# Side-chain changes in a nanobody against DNA polymerase V

The binder covers a surface of DNA polymerase V from Enterobacteriaceae that is made up of the amino-terminal tail of the chain shown, a loop rich in aromatic residues, and helices on either side of that loop. The binder is a nanobody, and it meets this surface with its framework and all three variable loops (CDR1, CDR2 and CDR3). All structures are computed rather than measured, as is every verdict on whether a change strengthens, weakens or maintains binding.

Target sequence: MPRKSEVGAAFRAAIELNPKGYKCLRTTDFVRELRARNWPFNNSDANAWIRRYQPDFVDKTEGEGDNRYWILRNMGRVH

Starting nanobody: EVQLVESGGGLVQAGGSLRLSCAASGFTISIANSYWYRQAPGKEREWVAAIYSNGEITYADSVKGRFTISRDNSKNTVYLQMNSLKPEDTAVYYCNVLWLRDGLPIAQYWGQGTQVTVSS

Here is the predicted structure of the unmutated complex.
């Protein structure tokens, strides 16, 4: 039986570094990690969770669809 | 007050078929995700199939092409049609309903399980 804390663990396991060194993930990577932990969210549910509980991750996806590209915003950088 | 009652399990020979039902009361299943899980002896419970509140359907790789999940909202019932059954499908099958709001599990309900045994 998956627990709510396992959703956060799945999210953290899906995080990778992009070529510029920023933490990032795809929605489908988060879903894959959730399914490995017996939490079968679809992309829609996974995206809703990220928007609610990971507000420092910004959707940088080009285009439509539910497989979003999420990047941790750099809280120490300003333009 | 919320009940999920599974039925349709039994003994079947390899290559056979079974249809499981999960009748819900006290809760409208169309607003939630419905799942089938299974648990073989000595193993952890594993996800098998999902029908989501938005109507999307997904399967575990081990059952794709052999199992079909469906929902009849007028009967408040979820089904699992299991074809081409194999001995490794032997398990107790559980219905699970998960109500999410903004990705947060608000409520989760489990049935009592129904035994499926596939003889070789």
């Amino acid at each position: 039986m998956p627990r709510k804390s396992e959703v956060g663990a799945a999210f953290r396991a899906a995080i990778e570094l992009n070529p510029k060194g920023y933490k990032c993930l795809r929605t489908t990577d988060f879903v894959r990690e959730l399914r490995a932990r017996n939490w079968p969210f679809n992309n829609s549910d996974a995206n809703a969770w990220i928007r609610r509980y990971q507000p420092d991750f910004v959707d940088k996806t080009e285009g439509e669809g539910d497989n979003r590209y999420w990047i941790l915003r750099n809280m120490g950088r300003v333009h | 007050e919320v009940q999920l009652v599974e039925s349709g399990g039994g003994l079947v020979q390899a290559g056979g078929s079974l249809r499981l039902s999960c009748a819900a009361s006290g809760f409208t299943i169309s607003i939630a995700n419905s799942y089938w899980y299974r648990q073989a002896p000595g193993k952890e419970r594993e996800w098998v199939a999902a029908i989501y509140s938005n109507g999307e359907i997904t399967y575990a790789d081990s059952v794709k092409g052999r199992f079909t999940i469906s929902r009849d909202n007028s009967k408040n019932t979820v089904y699992l049609q299991m074809n081409s059954l194999k001995p490794e499908d032997t398990a107790v099958y559980y219905c699970n309903v998960l109500w999410l709001r903004d990705g947060l599990p608000i409520a989760q309900y489990w049935g009592q399980g129904t035994q499926v045994t596939v003889s070789s």

Residues are numbered sequentially along each chain, without an antibody numbering scheme. In the starting model, binder Y35, W47 and Y52 gather around target P40, and both tyrosines hydrogen bond to its backbone. Binder Y37, R45 and W47 hydrogen bond to target N38, and binder N33 to target D45. From CDR3, L98 and P105 rest against target W39, and L100 against target F41 and D45. Each mutant is built on the current lead, the best design so far, which is initially this nanobody.

## CDR2, CDR3 and the target's aromatic loop

The first mutant combines N54->S and T58->E in CDR2 with L98->I in CDR3. In the current lead, N54 grazes target N42 and S44, T58 grazes target R35, and L98 lies against target W39. The mutant scores far below the lead. Binder E58 forms a salt bridge with target R35 and I98 still meets target W39, but binder Y37 stops packing against target N38 and binder Y52 loses its hydrogen bond to target P40. The new charge pair may not make up for a looser fit on the loop, though no single change can be blamed.

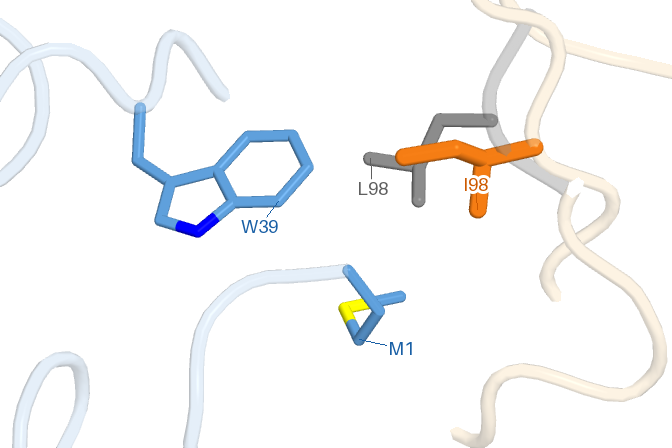
The L98->I site beside target M1 and W39, with the old side chain in gray, the new one in orange and target residues in blue. Only one of the repeated predictions is pictured each time, with dashes for its possible hydrogen bonds; a bond that most other predictions lack is treated as absent in the text.

Within CDR3, D102->T is paired with P105->G. Binder D102 lies at the fringe of target A48, W49, R52 and Y53, while P105 sits against target K4 and W39. This pair also scores far below the current lead. T102 has no stable contact and G105 only brushes target Y53, while binder L98 takes over from L100 against target F41. Glycine removes a nonpolar side chain and frees the backbone, which could unsettle CDR3, but its effect cannot be separated from that of T102.

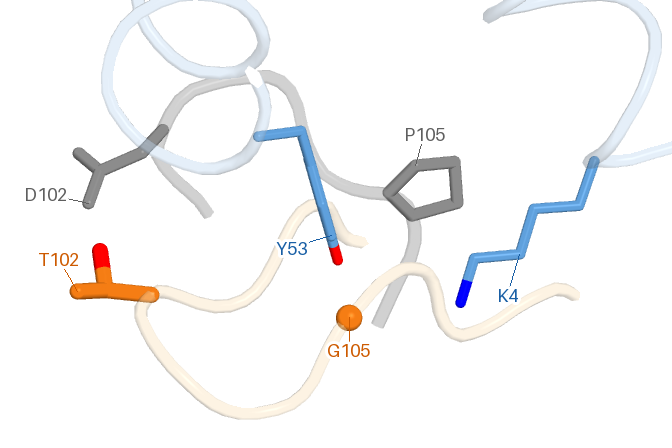
P105->G and D102->T with target K4 and Y53, the old binder overlaid on the new pose.

Another CDR3 mutant carries G103->V and Q108->W. Both original residues make only marginal contact, G103 with target F41, D45, A48 and W49, and Q108 with target M1. The result is a score far below the current lead's. W108 settles against target P2 and W39 and binder L98 gains target F41, yet V103 finds no steady partner and binder Y35 loses its hydrogen bond to target P40. One reading is that the added bulk displaces the binder enough to outweigh the new packing.

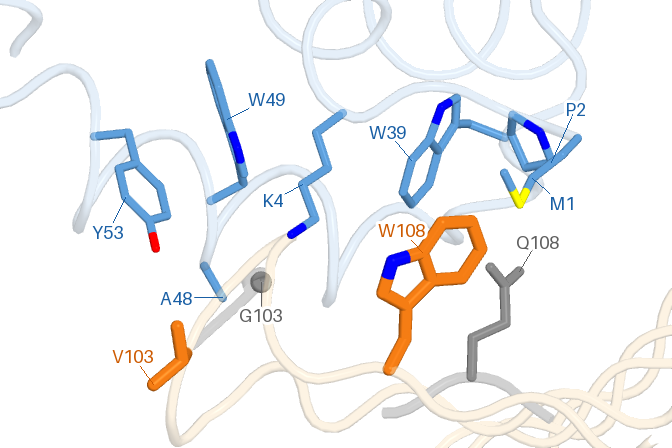
Q108->W and G103->V among target M1, P2, K4, W39, A48, W49 and Y53.

Y52->L is tested together with D102->N and G103->L. Binder Y52 spans target P40, F41 and N42 and hydrogen bonds to the P40 backbone, whereas D102 and G103 skim the helix around target A48 and W49. The triple mutant scores far below the current lead. It cannot be placed reliably on the target, so its contacts are unknown. Loss of the tyrosine's ring and hydroxyl is a plausible cause, as is a side chain at position 103.

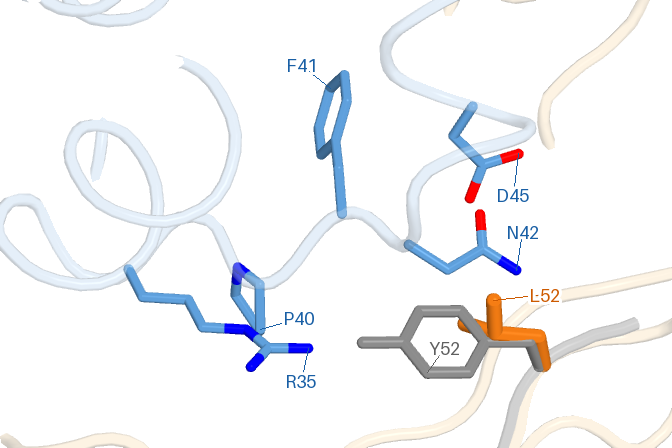
Y52->L, overlaid on the earlier design's pose, with target R35, P40, F41, N42 and D45.

The single change L98->F puts an aromatic ring in place of the leucine that lies against target W39. It scores far below the current lead. Although larger, F98 makes only glancing contact with target W39 and F41, and new packing of binder E56 against target N42 does not compensate. A flat, rigid ring probably fits this spot less well than leucine does.

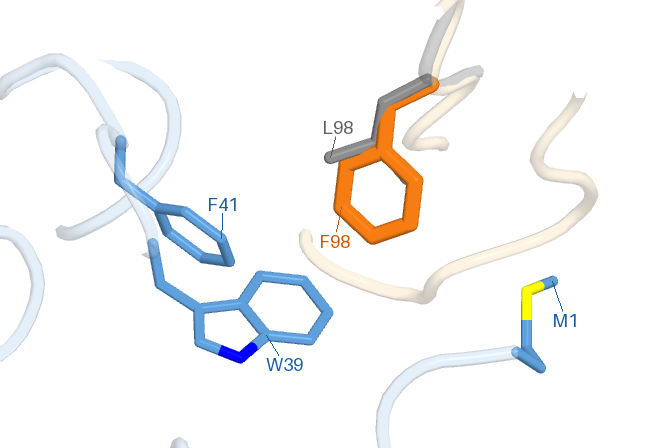
L98->F near target M1, W39 and F41.

P105->L, also made alone, replaces the proline that contacts target K4 and W39. This mutant scores above the starting design and becomes the current lead. L105 itself only grazes target W39, so its own contacts do not explain the gain. Nearby, however, the backbone of binder D102 now hydrogen bonds to target R52, and binder L104 packs against the same arginine. Leucine may relieve proline's backbone constraint while keeping a nonpolar side chain that glycine lacks, letting CDR3 settle onto the helix.

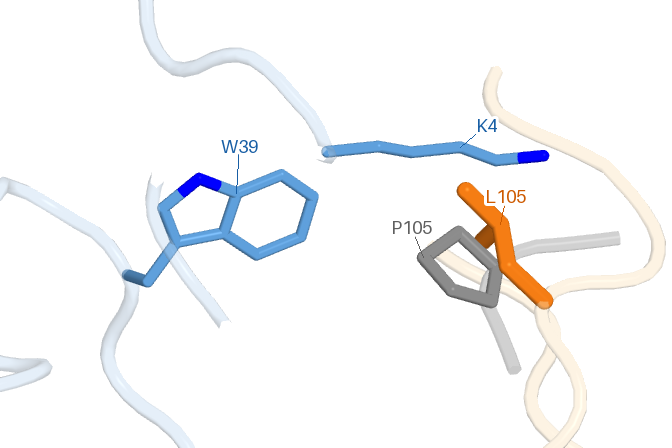
P105->L beside target K4 and W39.

## Around target N42 and the helix bearing R52

With L105 in place, E56->L and Y59->D are introduced in CDR2. Binder E56 hydrogen bonds to target N42, and Y59 is just within reach of target R35. The mutant scores far below the current lead, and no dependable model of the complex emerges. A leucine side chain cannot form the hydrogen bond, and aspartate at position 59 might disturb the nanobody's own packing. Either could contribute.

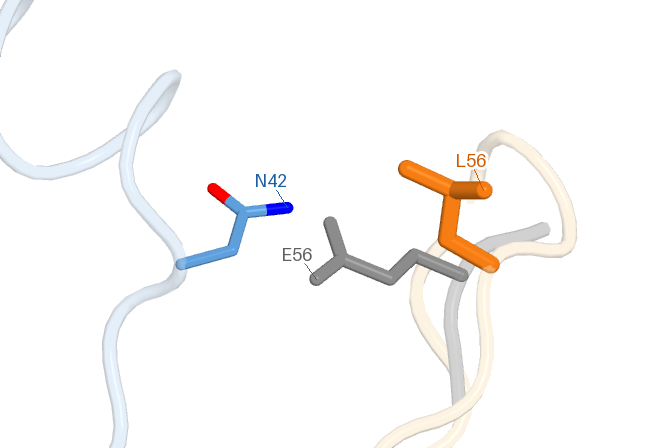
E56->L next to target N42.

Y35->F, L98->P and L104->I alter three contact sites at once. Binder Y35 lies against target P40 and hydrogen bonds to its backbone, L98 meets target W39, and L104 meets target R52. Together the changes score far below the current lead and leave the binding position uncertain. Proline at position 98 could distort the strand leading into CDR3, but this mutant does not reveal what each change does alone.

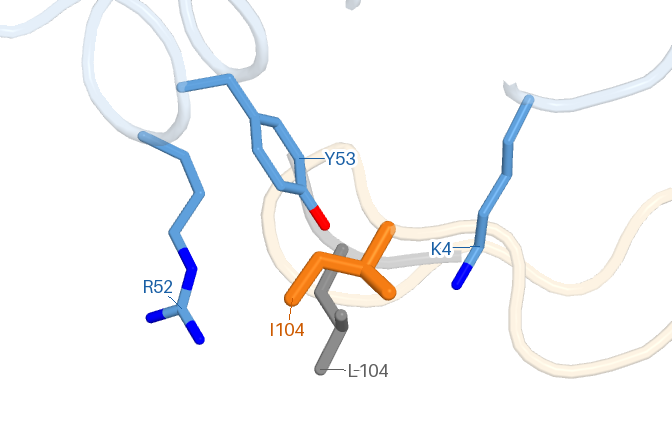
L104->I with target K4, R52 and Y53.

R101->S shortens a CDR3 arginine that only brushes target R52. The mutant scores about level with the current lead, which keeps R101. S101 has no persistent contact with the target. Since removing both length and charge makes so little difference, this side chain probably contributes little to predicted binding.

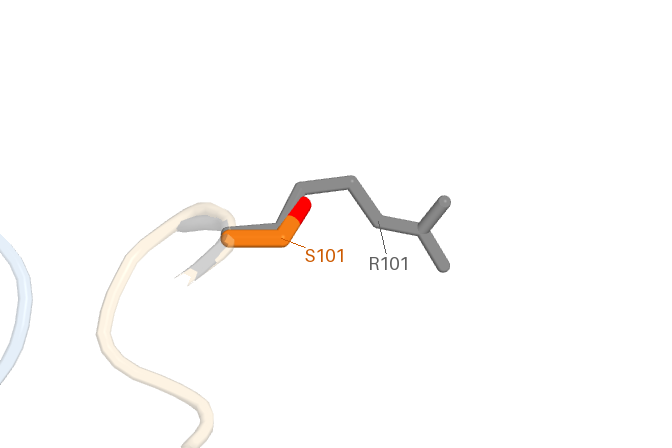
R101->S, with no target residue near enough to be drawn.

A further mutant brings together E56->M, G103->K and L104->R. Binder E56 hydrogen bonds to target N42, G103 skims target A48, W49, R52 and Y53, and L104 rests on target R52. Its score falls far below that of the current lead. The model gives no trustworthy placement from which to read contacts. Two new positive charges near target R52 would be expected to repel it, and methionine is a poor substitute for a hydrogen-bonding carboxylate.

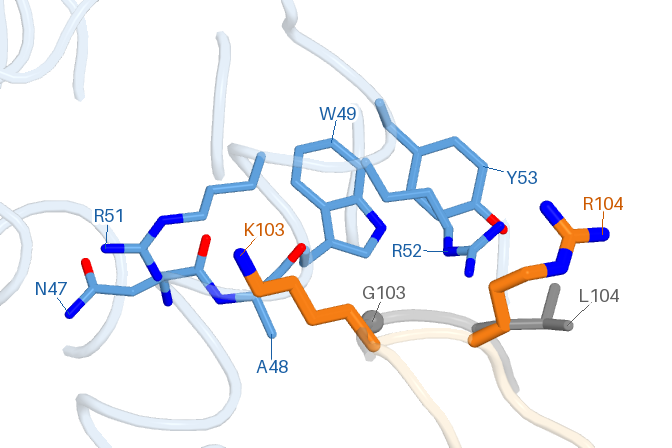
G103->K and L104->R, overlaid on the earlier design's pose, with target N47, A48, W49, R51, R52 and Y53.

## Target R35, W39 and R52

The changes T58->D, L104->A and Q108->I are spread across the interface. In the current lead, T58 lightly touches target R35, L104 lies against target R52, and Q108 lightly touches target W39. The combination scores above the lead, and all three changes are carried forward. D58 forms a salt bridge with target R35, I108 packs against target W39, and the small A104 still reaches target R52. Binder N54 gains a hydrogen bond to target N42, while binder D102 loses its backbone hydrogen bond to target R52. The charge pair and the added nonpolar contact are plausible sources of the gain. Neither is isolated, and the earlier mutant containing T58->E shows that a bridge to target R35 does not guarantee improvement.

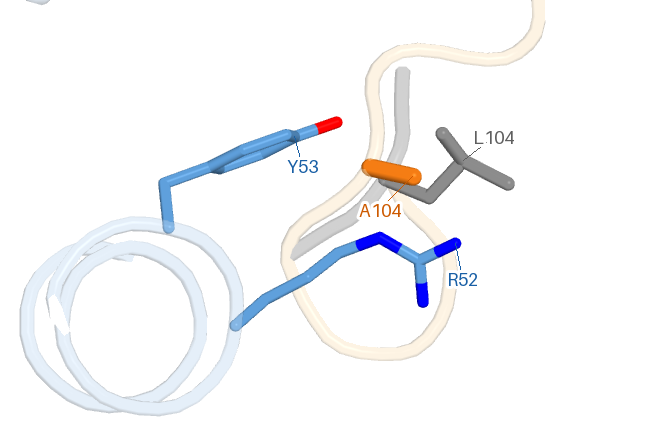
L104->A beside target R52 and Y53.

On this new lead, L98->Y replaces the leucine against target W39 with tyrosine. The mutant scores below the current lead. Y98 still packs against target W39, so the contacts offer no clear explanation. Together with the phenylalanine result, this suggests that leucine's size and shape suit the site better than an aromatic ring.

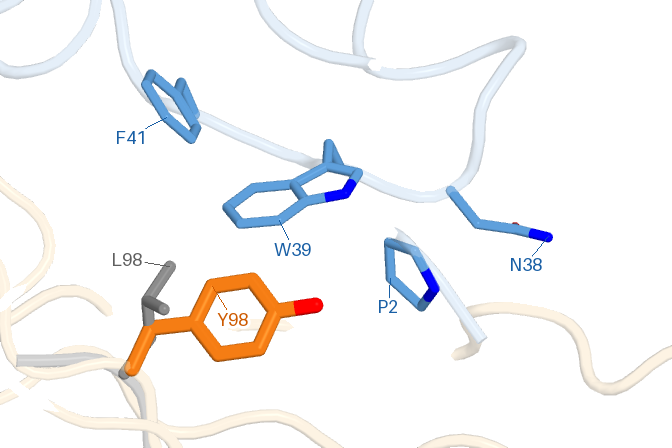
L98->Y among target P2, N38, W39 and F41.

G103->W places the largest side chain where glycine skirts target A48, W49, R52 and Y53. This change alone scores far below the current lead. W103 merely grazes target R52, while binder L100 loses its packing against target F41 and binder A104 its packing against target R52. Glycine probably permits a close approach or a backbone turn that larger residues prevent. That would also fit the mutants carrying valine, leucine or lysine here.

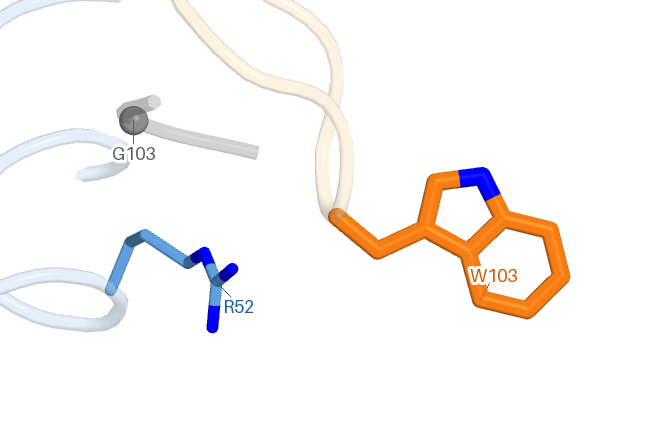
G103->W near target R52, the old binder overlaid on the new pose.

D58->N, N96->D and D102->V redistribute the binder's negative charge. In the current lead, D58 and D102 form salt bridges with target R35 and R52, respectively, and N96 has no regular partner on the target. The mutant scores far below the lead. N58 retains only faint contact with target R35, and neither D96 nor V102 engages the target steadily. Also lost are the hydrogen bonds from binder Y35 to target P40 and binder N54 to target N42, along with the packing of binder L100 on target F41. The two bridges may help to seat the whole interface, although D96 could share the blame.

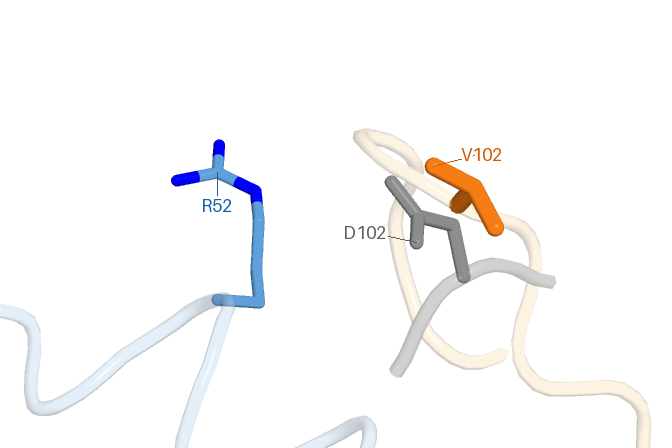
D102->V beside target R52.

## The binder residues around target P40

Y52->R is combined with D58->T and D102->S. Binder Y52 covers target P40, F41 and N42 and hydrogen bonds to the P40 backbone, while the two aspartates pair with target R35 and R52. This mutant scores far below the current lead, with no reliable arrangement of the complex. Removing two acids and adding an arginine probably makes a poor electrostatic match for this arginine-bearing surface, and the aromatic contact is given up as well.

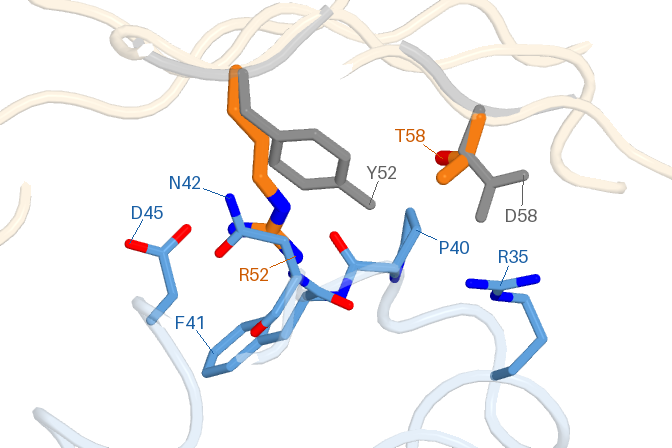
Y52->R and D58->T, overlaid on the earlier design's pose, with target R35, P40, F41, N42 and D45.

Y35->T is paired with I108->D. Binder Y35 packs against target P40 and hydrogen bonds to its backbone, and I108 lies against target W39. The pair scores above the current lead, and both changes are kept. T35 only brushes target P40, and D108 forms a salt bridge with target R3. Binder N33 now hydrogen bonds to the backbone of target P40, binder Y37 hydrogen bonds to target R3, and binder E44 forms a salt bridge with target K4. In exchange, binder W47 and Y52 stop packing against target P40, and W47 loses its backbone hydrogen bond to target N38. The binder appears to shift so as to engage the target's basic tail, with N33 taking over the tyrosine's polar role. The share owed to each change is unknown.

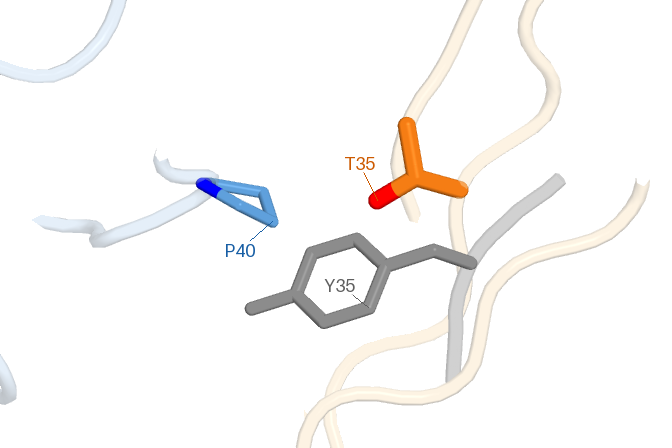
Y35->T next to target P40.

## The interface as a whole

This mutant is the best design overall. It differs from the start by Y35->T, T58->D, L104->A, P105->L and Q108->D, scores far above the starting nanobody, and has a confidently predicted interface.

Final nanobody: EVQLVESGGGLVQAGGSLRLSCAASGFTISIANSTWYRQAPGKEREWVAAIYSNGEIDYADSVKGRFTISRDNSKNTVYLQMNSLKPEDTAVYYCNVLWLRDGALIADYWGQGTQVTVSS

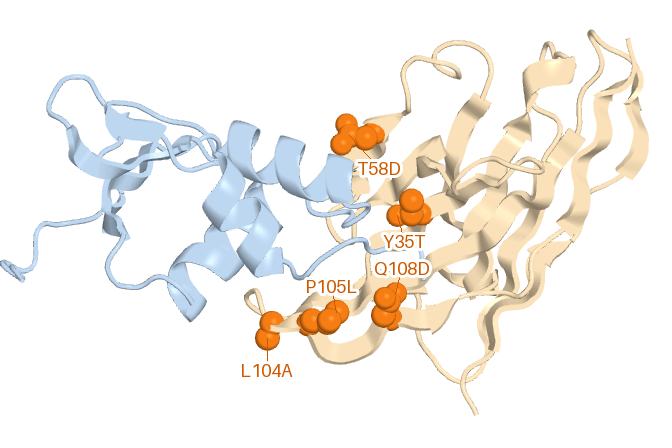
The final complex, with the target in pale blue, the binder in pale orange and the side chains that differ from the start as orange spheres.

The predictions favor a nonpolar center fitted to target W39, P40 and F41. Binder L98 and L100 supply much of it, and leucine is preferred to proline at position 105. Aromatic binder residues surround this center, with Y52 on target F41 and N42, Y37 on target N38, W47 on target R35, and W110 on target M1 and P2. Polar side chains add hydrogen bonds, from binder N33 to target P40 and D45 and from binder N54 and E56 to target N42.

At the rim, the predictions favor acids facing the target's basic residues: binder D58, D102, D108 and E44 opposite target R35, R52, R3 and K4, respectively. This preference rests on combined changes and modelled contacts, since none of these bridges is tested alone. Smaller residues are accommodated at binder positions 35 and 104 alongside their partner changes, and position 101 accepts serine as readily as arginine.

The clearest things to avoid, according to the predictions, are an aromatic ring at binder position 98 and bulk in place of G103. Mutants that replace binder Y52, E56 or D102, or add positive charge near target R52, also fare poorly, though always in combination with other changes.